# Side-chain replacements in a minibinder for a zinc-responsive regulator

The target is a zinc-responsive transcriptional regulator from Haploplasma axanthum, possibly a single domain of it. Its site is a largely hydrophobic helical surface bordered by loops and acidic side chains.

Target sequence: MQIGDLAKKTNKTIDTLRYYQSLGLIESKKKGKNYYFTTVDINIIEAIDIFKNIGLSLSDIKSIISLNNTNKSIDDYTIDELMSVKNILENCLDQNKKREENIKKSYLIINKMLEKLGDKIW

Starting binder, 69 residues in three helices: MSKKAFDLLPFVALLAAAGGEITDPELRKKLISFLERHLEIIEESDGDFEKEKKMIREALEILRKLQKQ

Predicted starting complex, target first:
């Protein structure tokens, strides 16, 4: 399929898909003079959406995808490969805990601003 | 051939194990579609992925029930 069809099927802009392609997350295939995408690329884009919504960065997602460069069963992954995934997830968890702390601080500051503004309004 | 689809197996395992914790119906719908598509790719492959197929089918059963609530 062409990139325009992929964009429609995945509800993405062509610019977003070109960005994913530039990061190496998706690849066009060549048949003769033509470049095309497949249903595999749809599945990758949906995986990216799910992981982004969970809180992983595109960099984290790329690192995890790059571990899967072989035709392995889940039992064939080494402890080192699984530890790499664990470290990525632990870093994501730590970053999300920091974001939660900052949101709590922002909440307190904004409530004080609203209190001060309320003094001036009535 | 479809090496990128097979290369997602750690993701598939993690998403299948943790999918029940997803409360957002739209995200759960995307996960169901993702797992269904991945299962089709594995079923069409030459490899023996029976453990992975079973894991995905069990996860889909749970997720479909949650989606109906």
């Amino acid at each position: 399929m062409q990139i325009g069809d992929l964009a429609k099927k995945t509800n993405k802009t062509i610019d977003t898909l070109r960005y994913y392609q530039s990061l190496g997350l998706i690849e066009s295939k060549k048949k003769g003079k033509n470049y095309y995408f497949t249903t595999v690329d749809i599945n990758i884009i949906e995986a990216i959406d799910i992981f982004k919504n969970i809180g992983l960065s595109l960099s984290d997602i790329k690192s995890i995808i790059s571990l899967n460069n072989t035709n392995k069963s889940i039992d064939d992954y080494t402890i080192d490969e699984l530890m790499s995934v664990k470290n990525i997830l632990e870093n994501c968890l730590d970053q999300n805990k920091k974001r939660e702390e900052n949101i709590k601080k922002s909440y307190l500051i904004i409530n004080k601003m609203l209190e001060k503004l309320g003094d001036k309004i009535w | 051939m479809s090496k990128k689809a097979f290369d997602l197996l750690p993701f598939v395992a993690l998403l299948a194990a943790a999918g029940g914790e997803i409360t957002d119906p739209e995200l759960r719908k995307k996960l169901i579609s993702f797992l269904e598509r991945h299962l089709e790719i594995i079923e069409e492959s030459d490899g023996d992925f029976e453990k992975e197929k079973k894991m995905i089918r069990e996860a889909l059963e749970i997720l479909r029930k949650l989606q109906k609530q």

Nothing here has been assayed: all structures and binding effects are model predictions. Each mutant is built on the baseline, the best design so far, and compared with it. All replacements are in the binder.

## Phenylalanine 11 to histidine, leucine 31 to lysine, phenylalanine 34 to tryptophan

This mutant should bind far less tightly than the baseline. Phe11 ordinarily rests against target Phe51, Ile61, Ile64 and Ile65, while Leu31 and Phe34 cover target Ile50. The mutant has no reliable pose. Polarity, charge or extra bulk could each disturb this hydrophobic core.

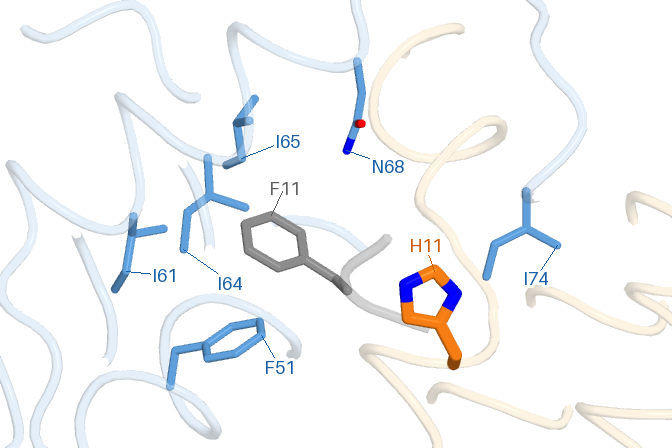
Phenylalanine 11 to histidine on the baseline pose near target Phe51, Ile61 and Ile65, with the old side chain gray, the new orange and target residues blue. Dashes in these pictures mark polar contacts in a single prediction; the description keeps to bonds found in a majority of the models.

## Aspartate 7 to glutamate, leucine 27 to methionine

Versus the baseline, this is probably an equally good binder. In helix 1, Glu7 trades contact with target Asn69 for glancing ones nearby. In helix 2, Met27 keeps leucine's packing against target Ile50 and Asn53, as suits a similar nonpolar chain. Neither is retained.

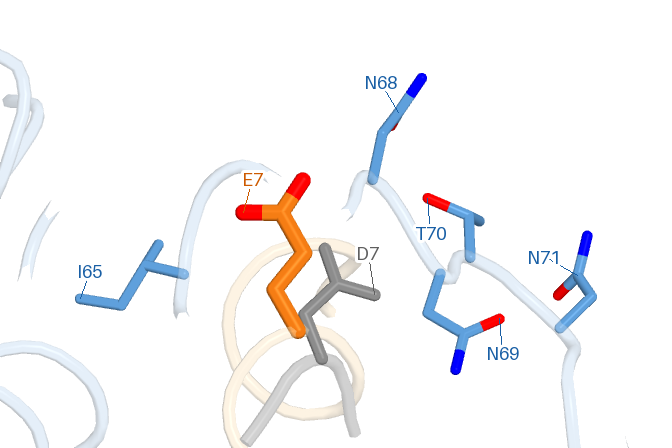
Aspartate 7 to glutamate near target Ile65, Asn68, Asn69 and Thr70.

## Serine 33 to lysine

This replacement leaves the predicted association essentially unchanged. Ser33 in helix 2 only grazes target Glu46, and lysine finds no lasting partner despite its complementary charge. Serine stays.

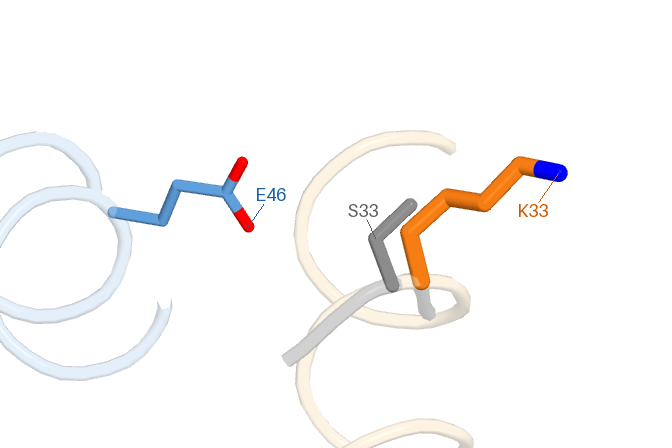
Serine 33 to lysine beside target Glu46.

## Leucine 9 to arginine

The mutant should bind about as well as the baseline, which stands. Both side chains merely brush the target loop around Lys72, which may explain why the change in charge matters little.

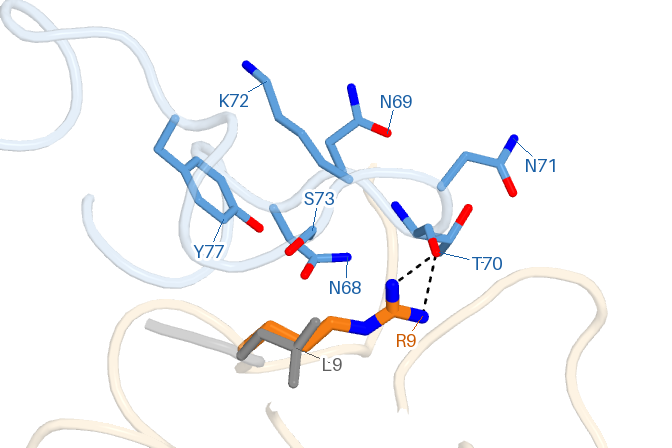
Leucine 9 to arginine near target Thr70, Asn71 and Lys72.

## Lysine 4 to phenylalanine, leucine 15 to glutamate

Against the baseline, this is probably the weaker binder, and its placement is uncertain. Phenylalanine cannot reproduce Lys4's salt bridge to target Glu27, and glutamate puts a charge where Leu15 meets target Ile50 and Phe51. Either could be costly.

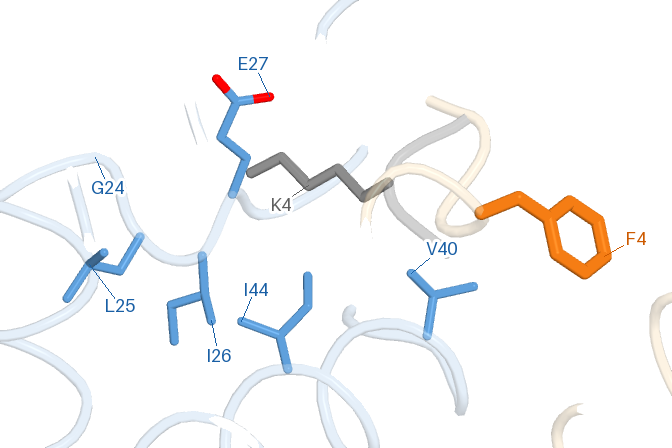
Lysine 4 to phenylalanine on the baseline pose near target Glu27 and Ile44.

## Proline 10 to glutamate, leucine 14 to asparagine, leucine 27 to phenylalanine

These replacements greatly weaken the predicted association and leave no dependable pose. The original residues meet target Tyr77, Val85/Leu89 and Ile50/Asn53, respectively. Making helix 1 more polar may hurt, as may the larger ring in helix 2.

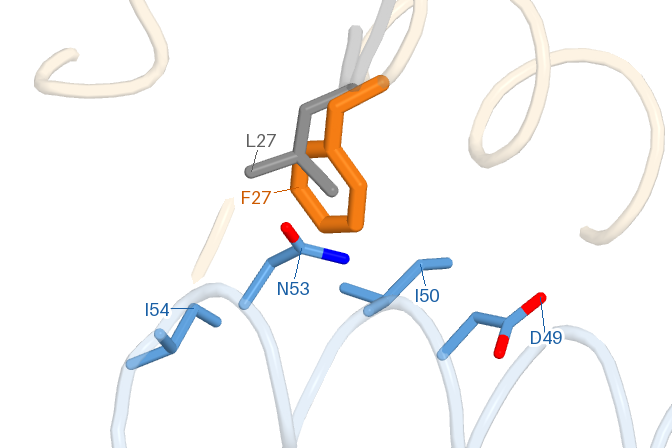
Leucine 27 to phenylalanine on the baseline pose near target Ile50 and Asn53.

## Leucine 14 to asparagine

Alone, this replacement should make binding less tight than the baseline's, and the pose is again unresolved. Leu14 only skims target Val85 and Leu89, yet an amide seems poorly suited to these nonpolar neighbors. Asparagine may also destabilize helix 1.

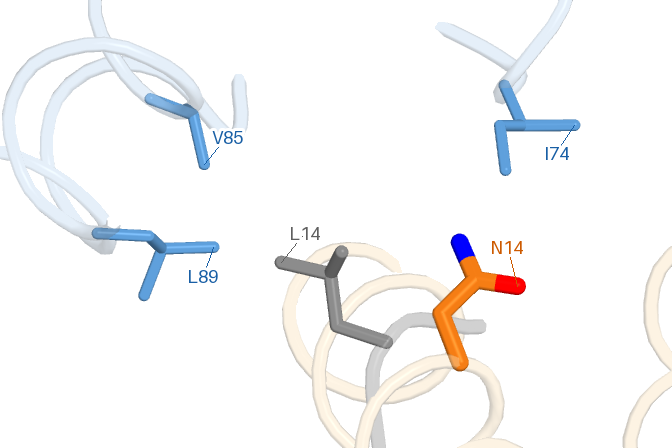
Leucine 14 to asparagine near target Ile74, Val85 and Leu89.

## Alanine 5 to isoleucine, leucine 9 to arginine, proline 10 to methionine

This is probably a much stronger binder, and it becomes the baseline. Where proline met only target Tyr77, Met10 also reaches Ile64, Leu67 and Val85. Its backbone, now with the amide hydrogen that proline lacks, hydrogen-bonds to Tyr77. Arg9 bonds to the target's Lys72 backbone, while position 5 gives up target Val40 and grazes Asn68. Methionine is a plausible contributor, since Arg9 alone was neutral, but its effect is not isolated.

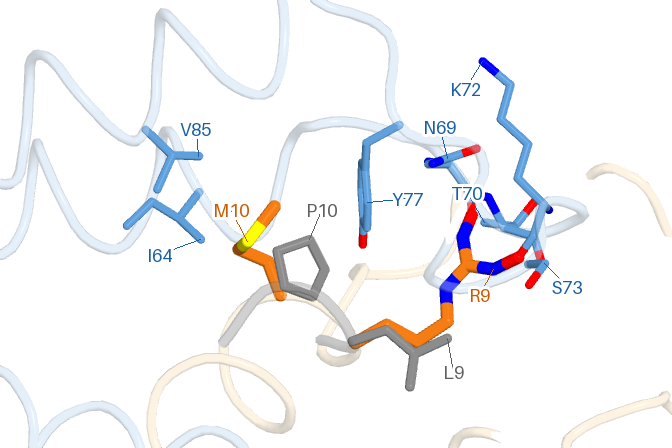
Leucine 9 to arginine and proline 10 to methionine near target Ile64, Lys72, Tyr77 and Val85.

## Arginine 9 to glutamine, methionine 10 to histidine, isoleucine 41 to threonine

Relative to the new baseline, the predicted association weakens sharply. Gln9 loses the bond to target Lys72, His10 keeps Tyr77 but not Ile64 or Val85, and Thr41 leaves Val40. The binder shifts, pulling Phe11 off target Ala47, Ile61 and Ile65, so the damage appears to spread into the core.

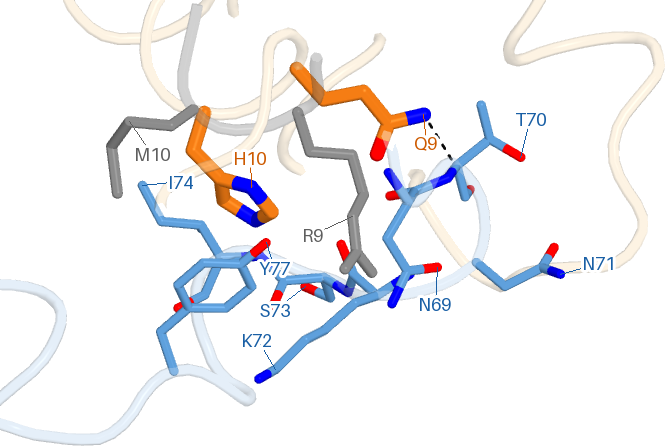
Arginine 9 to glutamine and methionine 10 to histidine near target Lys72, Ile74 and Tyr77.

## Leucine 27 to asparagine

The mutant should bind less tightly than the baseline. Asn27 hydrogen-bonds to target Asn53 but gives up packing on Ile50, and binder Lys30 loses its salt bridge to Asp49. An exposed hydrogen bond seems a poor trade for the nonpolar cover that leucine or methionine provides.

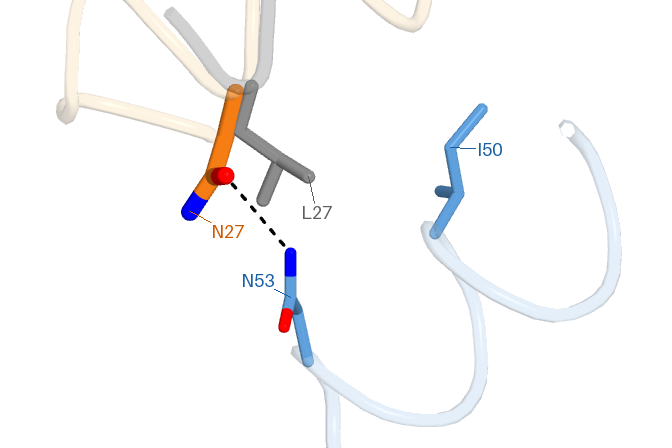
Leucine 27 to asparagine beside target Ile50 and Asn53.

## Lysine 4 to arginine, lysine 30 to alanine

Versus the baseline, this is probably an equally good binder. Lys4 has no stable partner in the current pose, whereas Arg4 pairs with target Glu27 and bonds to the Leu25 backbone. Ala30 keeps target Ile50 but forfeits the Asp49 salt bridge. The effects may cancel, or both may be small. Neither is adopted here.

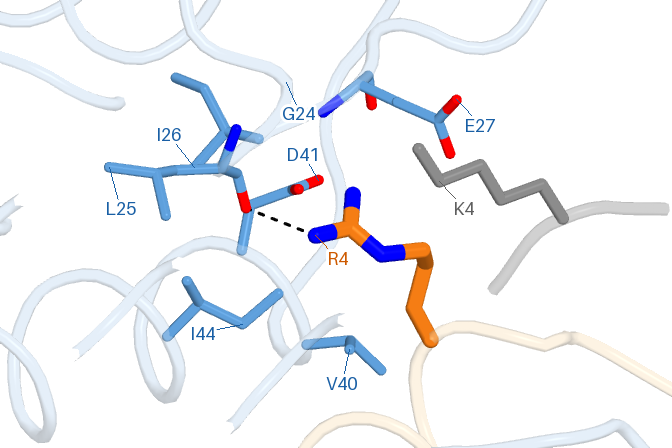
Lysine 4 to arginine near target Leu25, Glu27 and Ile44, with the old binder laid onto the new pose.

## Lysine 4 to arginine, aspartate 7 to glycine

This pair strengthens the predicted association and enters the baseline. Arg4 lies against target Glu27, Val40 and Ile44. Gly7 lacks aspartate's hydrogen bonds to target Ile65 and Tyr77, and only skirts Ile64 and Ile65. Removing a charge beside that hydrophobic surface may help, but the contributions cannot be separated.

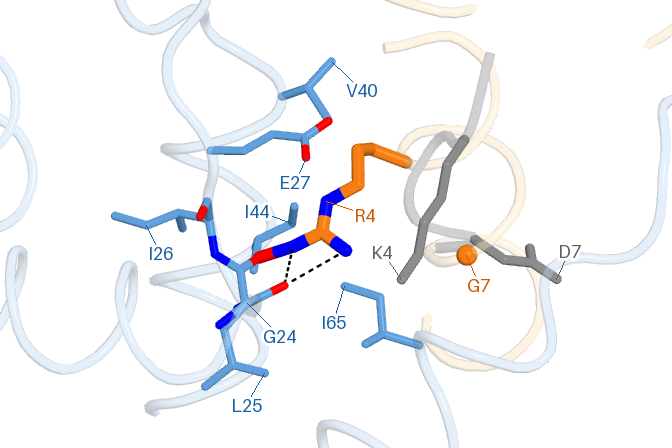
Lysine 4 to arginine and aspartate 7 to glycine near target Glu27, Ile44 and Ile65, with the old binder laid onto the new pose.

## Histidine 38 to tyrosine

The mutant should bind more tightly than the baseline, which it replaces. His38 in helix 2 scarcely reaches target Asn43, whereas the larger tyrosine ring sits against it. Binder Phe34 also gains contact with target Ile50. Better packing plausibly outweighs the hydrogen bonds that Phe34 and Arg37 lose.

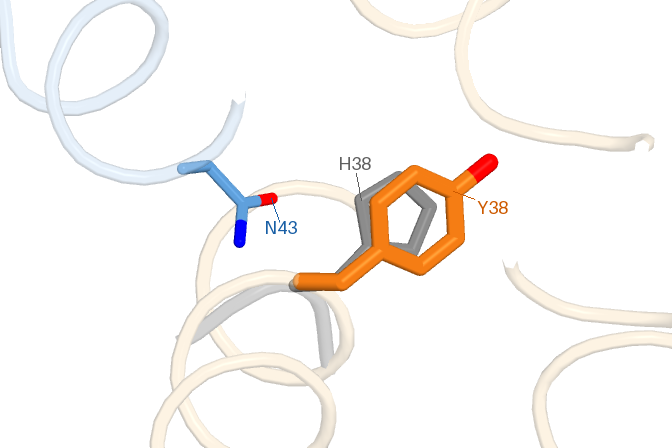
Histidine 38 to tyrosine beside target Asn43.

## Lysine 3 to arginine, methionine 10 to aspartate, lysine 30 to arginine

Against the baseline, this is probably a far weaker binder. Asp10 hydrogen-bonds to target Tyr77 but abandons Ile64 and Val85, a likely cost of placing a short, charged chain there. Arg3 also loses target Thr70, and Arg30 loses Asp49, so the cause may be shared.

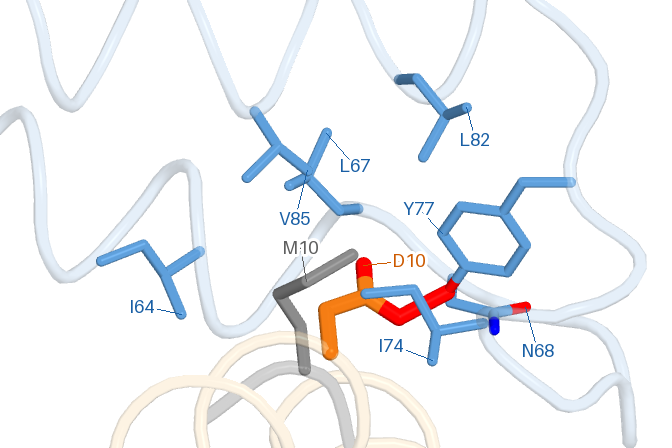
Methionine 10 to aspartate near target Ile64, Tyr77 and Val85.

## Leucine 14 to isoleucine, leucine 27 to phenylalanine, phenylalanine 34 to leucine

Together these greatly weaken the predicted association. Ile14 slips off target Leu89 and binder Met10 loses Ile64, yet Phe27 adds target Ile54 and Leu34 keeps phenylalanine's partners. The contacts do not readily explain so large a drop; shape may matter even among hydrophobic residues.

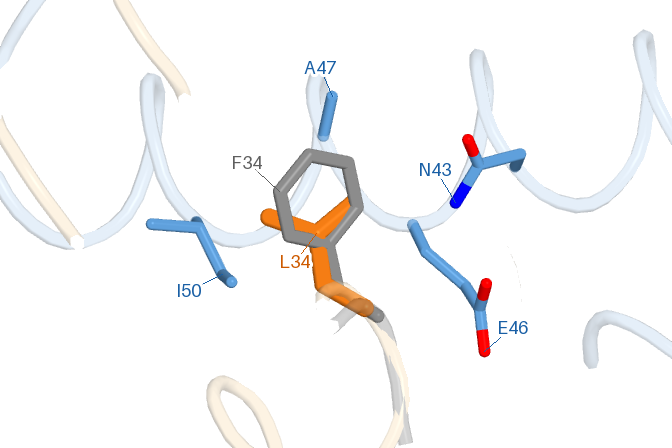
Phenylalanine 34 to leucine near target Asn43, Glu46, Ala47 and Ile50.

## Lysine 30 to alanine, glutamate 52 to aspartate

This mutant should bind about as well as the baseline and is not carried forward. Ala30 drops the salt bridge to target Asp49, while Asp52 in helix 3 preserves contact with target Ile74. The bridge appears dispensable, perhaps because it is exposed to water.

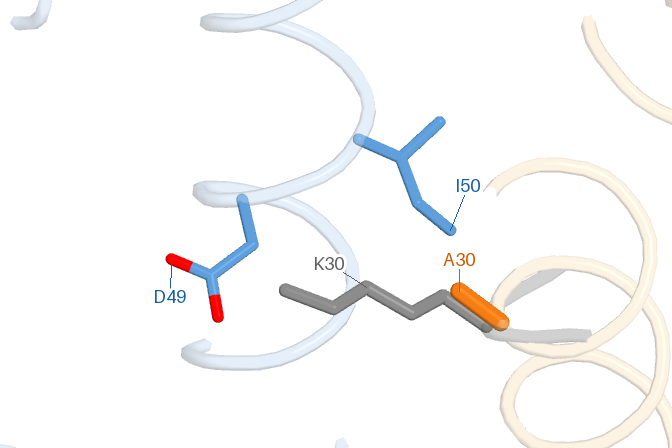
Lysine 30 to alanine beside target Asp49 and Ile50.

## The resulting design and what the target favors

The best design is the mutant that introduces Tyr38, also carrying Arg4, Ile5, Gly7, Arg9 and Met10. It is predicted to bind far better than the starting binder, with a confidently modelled interface.

Final sequence: MSKRIFGLRMFVALLAAAGGEITDPELRKKLISFLERYLEIIEESDGDFEKEKKMIREALEILRKLQKQ

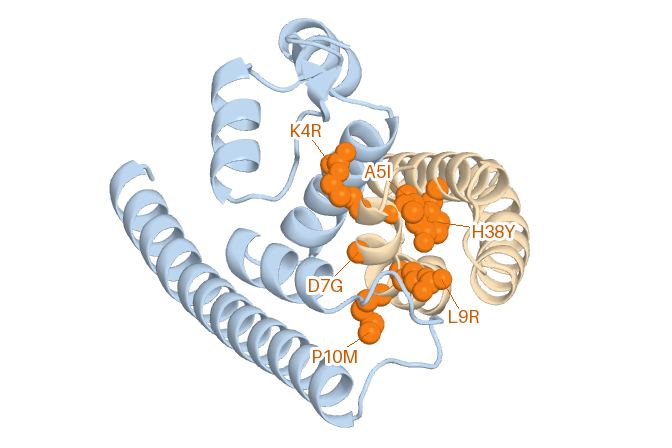
The final complex, with the target pale blue, the binder pale orange and side chains that differ from the start as orange spheres.

The predictions favor a continuous nonpolar face. On helix 1, Phe11 sits among target Phe51, Ile61, Ile64 and Ile65, flanked by Leu14 and Leu15, with flexible Met10 reaching Tyr77 and Val85. On helix 2, Leu27, Leu31 and Phe34 cover target Ile50. Methionine appears acceptable at 27, and tyrosine is preferred to histidine at 38, against target Asn43.

At the rim, Arg4 near target Glu27, Gly7 beside Ile65 and Arg9 at the Lys72 backbone are favored only as parts of combinations. Binder positions 30, 33 and 52 look more forgiving.

The predictions argue most directly against asparagine at binder positions 14 and 27. Polar or charged residues at 10, 11, 15 and 31, phenylalanine at 27 and changes to Phe34 also warrant caution, though each appears only alongside other replacements.